Substitutions in a minibinder against a Cro/Cl family transcriptional regulator

The target, a bacterial Cro/Cl family transcriptional regulator: MNEIVRSRLGELLSQRAISKGLGITPQAVNQWFSKSVIPPRFVLQLCELTGWKVIPHEIRPDLYPSTDDGLPETLRGTSHAEQSEV

The starting binder, 82 residues long: SLERLQELLKLPKMEALNALSDDMLKDTNALGAEKQAKEAAAAKSKAGKKEMAKVQAWYNKENDKIWAEYMDMFKVIIKANQ

Backbone model:
Amino acid sequence: MNEIVRSRLGELLSQRAISKGLGITPQAVNQWFSKSVIPPRFVLQLCELTGWKVIPHEIRPDLYPSTDDGLPETLRGTSHAEQSEV
Amino acid sequence: SLERLQELLKLPKMEALNALSDDMLKDTNALGAEKQAKEAAAAKSKAGKKEMAKVQAWYNKENDKIWAEYMDMFKVIIKANQ
């Protein structure tokens, strides 16, 4: 993920909040931010934890090439979820 | 391992990536547990601060090795399904 997305994630959630919300050790979460890599299994869970303010396409466009990919049905086709690239 | 990677390549892309993510988490958690054990031993040492620094250096090296190995395997799986 790019630096803008990483910065936004850090503004939305502390690493401790991510650790508690996903059941992942703080050391593992710290490494995700240090490496700017979210392992594929945790992408959707992390997006849900942000309240879908960060969407799967922003974190892993290689795995979620469309802005609707990975979104819950209630959010698919909504423009506010789609345009998080800014 | 190469054998594990070959087995994962038989799976659908996302299933393989999810399984590899779990494998990576298991290995990094095991390293973290070993780090904690070494830290406990260092705390009993009279030269505790110096021993703590050795534990951190060892952890950083092993963690980078694990990350490099898994990142290579992720790349192989992603490219194989392009």

The binder met the target with its second and third helices. Helix 2 lay against target I24, P40, R41, F42 and L63, with binder S21 hydrogen-bonded to the backbone of that arginine. Helix 3 covered target Q31, W32, K35 and V37 and also reached P40. All structures and binding effects described here were computed rather than measured. Each variant was built on the best design so far, the incumbent, and compared with it.

1. K35Y replaced a lysine on binder helix 2 that only grazed target Q27. The binder carrying it was predicted to underperform the incumbent. The tyrosine found no lasting partner on the target, though losing so marginal a contact hardly explains the decline.

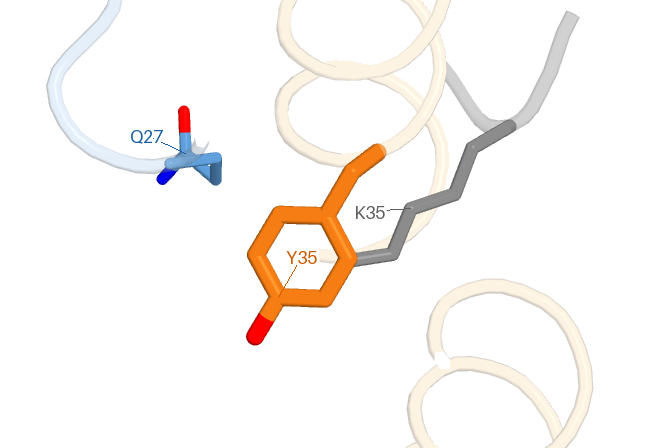
K35Y beside target Q27, with the old side chain in gray, the new one in orange and the target in blue. Only one of the repeated predictions is pictured each time, with dashes for its possible hydrogen bonds; the text counts only contacts that most of the models share.

2. Next came N18L, at a helix 2 asparagine that rested against target R41. It worsened predicted binding severely, and the complex could not be modelled reliably. Leucine is similar in size but cannot hydrogen-bond through its side chain, so a polar group may be preferred beside the charged arginine.

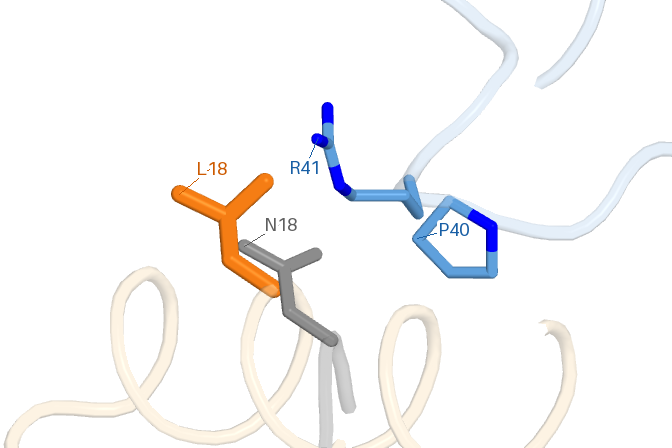
N18L with target P40 and R41.

3. L17A and F74T shrank two hydrophobic side chains that met target P40 from helices 2 and 3, the leucine also touching target L63. Taken together, they appeared to disfavor binding in the model. Binder A17 kept P40 but lost L63, and T74 only brushed target R60. New contacts from binder M24 to target P39 and binder I78 to target D62 apparently did not make up for the thinner hydrophobic cover.

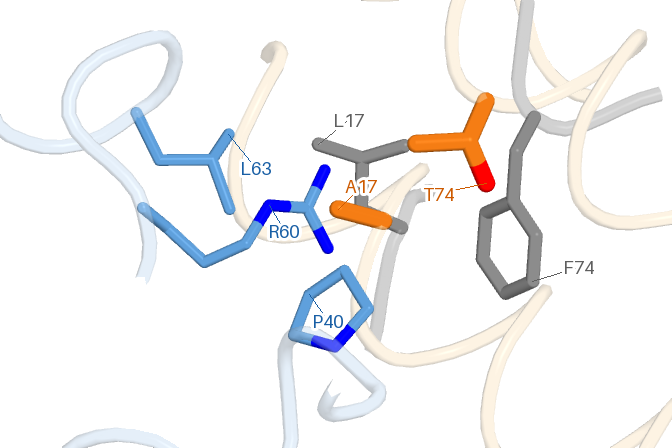
L17A and F74T with target P40, R60 and L63.

4. N18S and F74M changed side chains lying against target R41 and P40, respectively. The pair rendered the binder neither more nor less potent by prediction and was not kept. Both contacts survived, and binder M24 picked up target P39. Serine stayed polar and methionine stayed large and hydrophobic, which probably preserved what mattered.

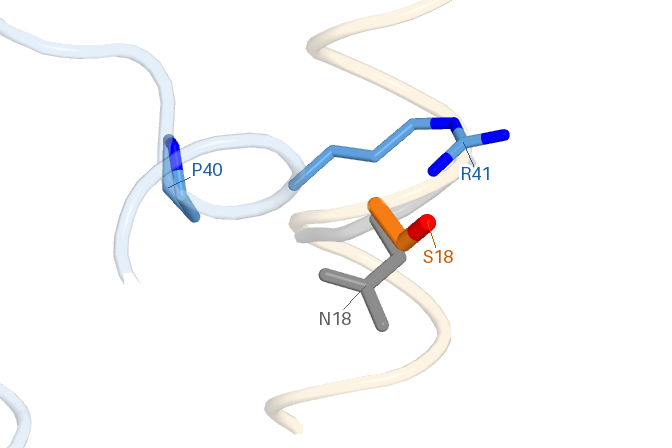
N18S with target P40 and R41.

5. L17Y enlarged the leucine against target P40 and L63, while D64E lengthened the helix 3 aspartate salt-bridged to target K35. This variant fell far short of the incumbent in predicted binding and had no dependable placement on the target. Crowding by the tyrosine seems plausible, since D64E kept its charge, but neither substitution was tried alone.

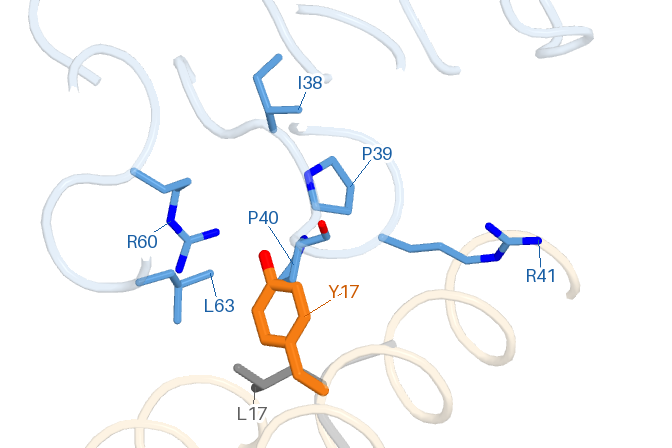
L17Y overlaid on the earlier design's pose, among target residues including P39, P40, R41 and L63.

6. W67K replaced the helix 3 tryptophan that spanned target Q31, W32, K35 and V37. It sharply worsened computed binding, leaving no trustworthy arrangement of the two chains. Lysine lacks the broad aromatic face that covered this patch, and its charge may also have been unwelcome near target K35.

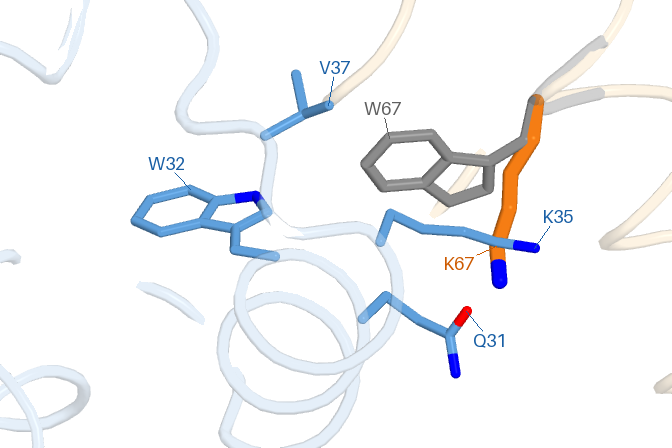
W67K overlaid on the earlier design's pose, with target Q31, W32, K35 and V37.

7. L17S and D22F removed the leucine against target P40 and L63 and the aspartate salt-bridged to target R41, both on helix 2. Together they appeared strongly unfavorable in the prediction, and no binding mode could be assigned with confidence. A polar group at a hydrophobic patch and a ring in place of a counter-charge could each have contributed.

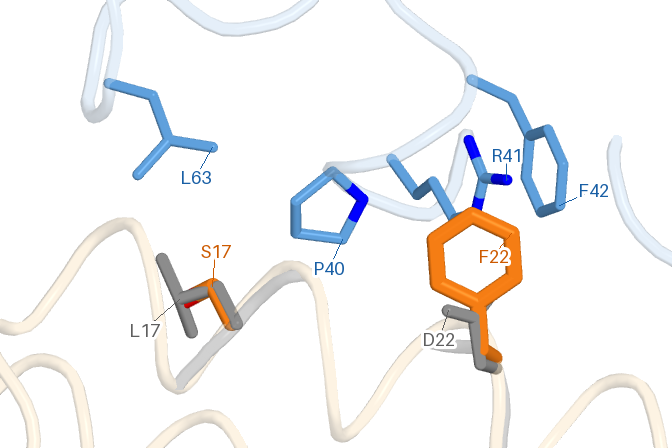
L17S and D22F overlaid on the earlier design's pose, with target P40, R41, F42 and L63.

8. N63H altered a helix 3 asparagine that lay against target Q31 and hydrogen-bonded to it. It left predicted potency about the same and was not retained. Histidine still touched Q31, without the hydrogen bond, while binder W67 lost that glutamine and binder M24 gained target P39. The bond therefore seemed dispensable, at least with those adjustments.

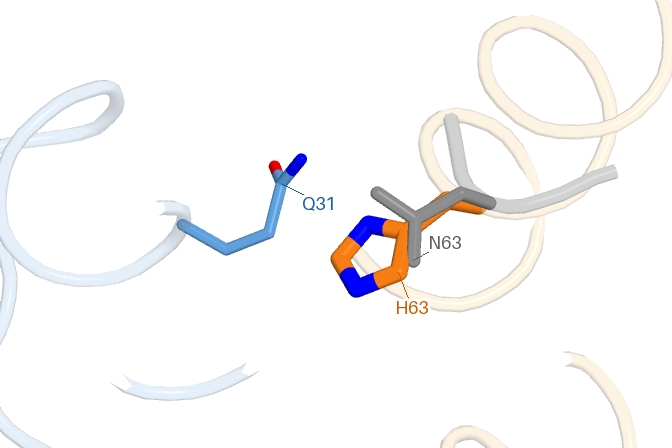
N63H with target Q31.

9. L25W enlarged a helix 2 leucine seated against target I24 and F42. The resulting binder was predicted to underperform the incumbent by a wide margin, and its position on the target became uncertain. Tryptophan is hydrophobic too, so the likelier problem was its size and shape in a space that suited leucine.

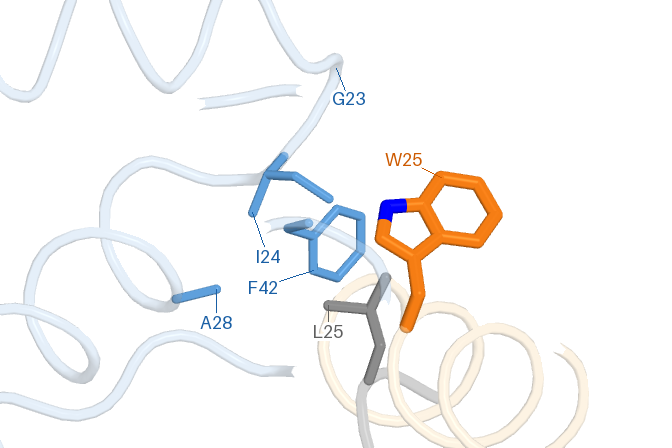
L25W with target G23, I24, A28 and F42.

10. D22E added a methylene to the aspartate that both leaned on target R41 and paired with its charge. It tended to leave modelled binding alone, so the incumbent stood. Glutamate kept the salt bridge but gave up the packing, suggesting that charge mattered more here than exact fit.

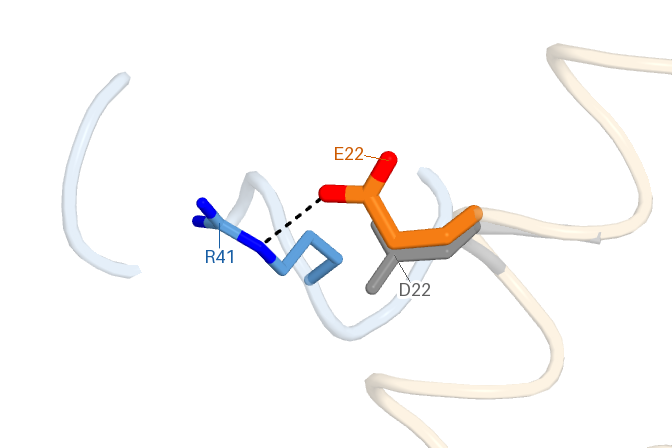
D22E with target R41.

11. N29D put a charge on a helix 2 residue that scarcely reached target T25. Taken on its own, it appeared to favor binding in the model, and this variant became the incumbent. The aspartate hydrogen-bonded to T25, in a target loop. A carboxylate is a stronger acceptor than an amide, which probably turned a glancing contact into a useful one without adding bulk.

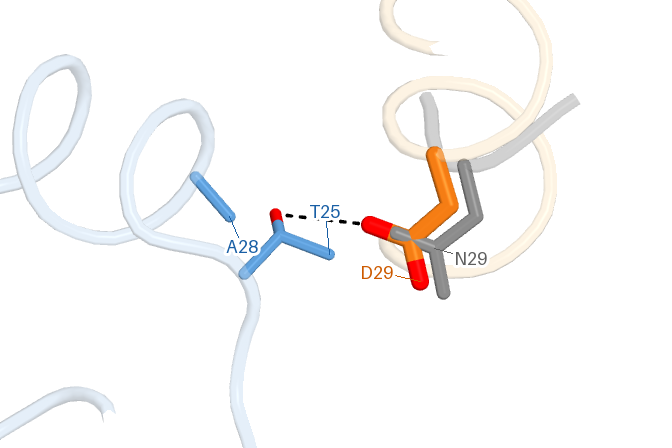
N29D with target T25 and A28.

12. With D29 in place, W67L substituted the tryptophan covering target Q31, W32, K35 and V37. It rendered the binder far less potent by prediction. Leucine reached only target K35, and binder L25 lost target F42, although binder T28 gained target A28. Since lysine had also fared badly, the position seemed to need the breadth of the indole ring, beyond mere hydrophobicity.

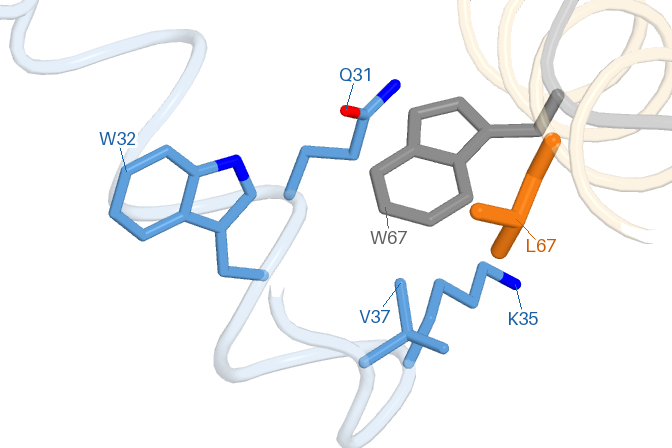
W67L with target Q31, W32, K35 and V37.

13. D27E and G32Y changed two helix 2 positions that had no consistent contact with the target. The binder carrying both outperformed the incumbent in predicted binding and replaced it. Binder Y32 now lay against target Q27, whereas binder E27 remained unengaged. The added packing is the more visible explanation, but both substitutions also raise helix propensity, and their contributions were not separated.

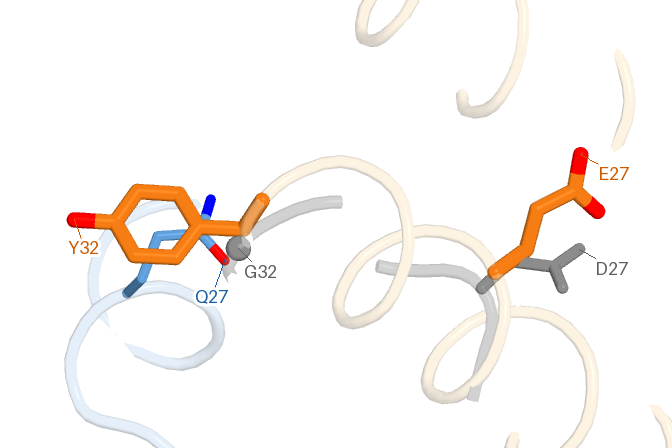
G32Y and D27E with target Q27.

14. E39Q neutralized a glutamate farther along helix 2 that had no stable partner on the target. Computed binding stayed about where it was, and the substitution was dropped. Glutamine made no lasting contact either, so this charge probably mattered little to the interface.

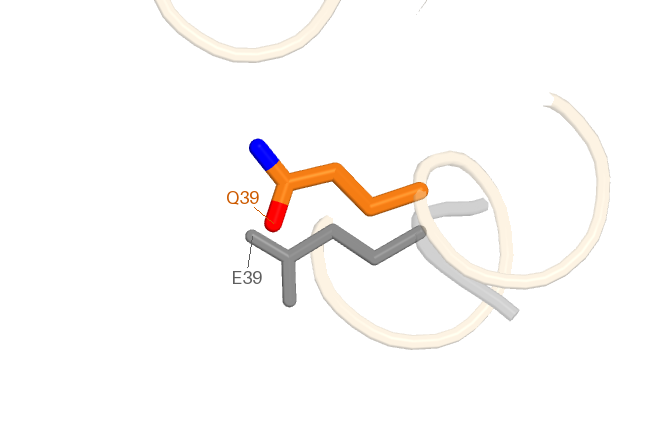
E39Q, with no target residue near enough to draw.

15. Q36E on helix 2 and A47K in a binder loop introduced charges at positions that did not steadily engage the target. Together they appeared binding-neutral in the model and were not carried forward. Neither new side chain found a target partner, presumably because both lay too far away.

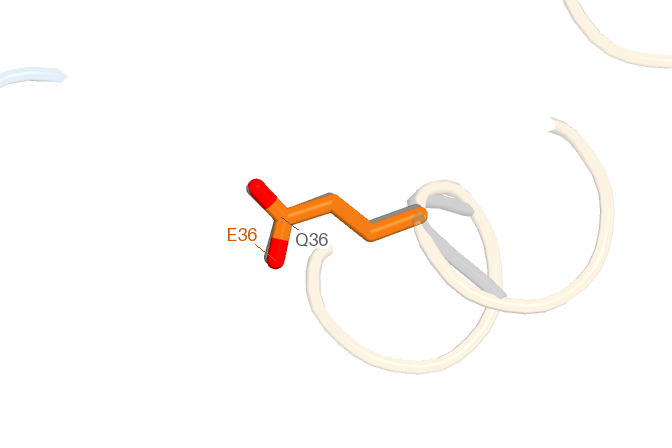
Q36E, with no target residue near enough to draw.

16. D29V and N63R replaced the binder's hydrogen-bonding partners for target T25 and Q31. They rendered it much less potent by prediction, with no reliable model of the complex. Valine cannot make the aspartate's side-chain bond and is a poor helix former, while arginine may have been too long or too positive where histidine was tolerated. Either or both could have been responsible.

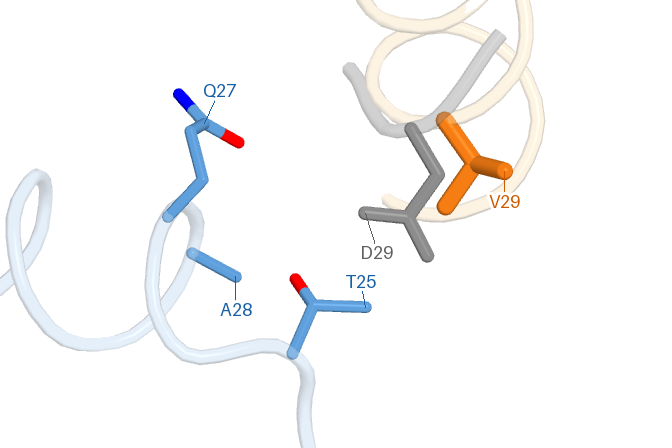
D29V overlaid on the earlier design's pose, with target T25, Q27 and A28.

The best design overall was variant 13, carrying D27E, N29D and G32Y: SLERLQELLKLPKMEALNALSDDMLKETDALYAEKQAKEAAAAKSKAGKKEMAKVQAWYNKENDKIWAEYMDMFKVIIKANQ

Its predicted binding was far better than that of the starting design, although the modelled interface was only moderately confident. Two unchanged binder residues also had contacts absent at the start: Y59 hydrogen-bonded to target Q27, and I78 rested on target L63.

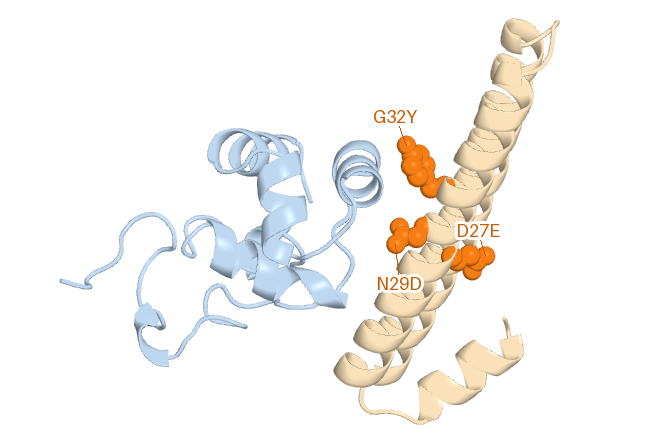
The final complex, with the target in pale blue, the binder in pale orange and the side chains that differ from the start as orange spheres.

Against this target, the predictions favored a closely fitted hydrophobic interface: binder W67 across target Q31, W32, K35 and V37, binder L25 against target I24 and F42, and binder L17 with a large nonpolar residue at 74 around target P40. The evidence for 17 and 74 came only from paired substitutions. Beside target R41, they favored a small polar residue at binder position 18 and accepted either acid at 22. The gains came where helix 2 had been making little contact, with an acceptor at 29 for target T25 and, in company with E27, a tyrosine at 32 against target Q27. The predictions argued against trading W67 for a smaller side chain, forcing tryptophan into 25, putting leucine at 18 or tyrosine at binder position 35, or thinning the cover over target P40. The charge changes at binder positions 36, 39 and 47, away from the interface, offered no predicted benefit.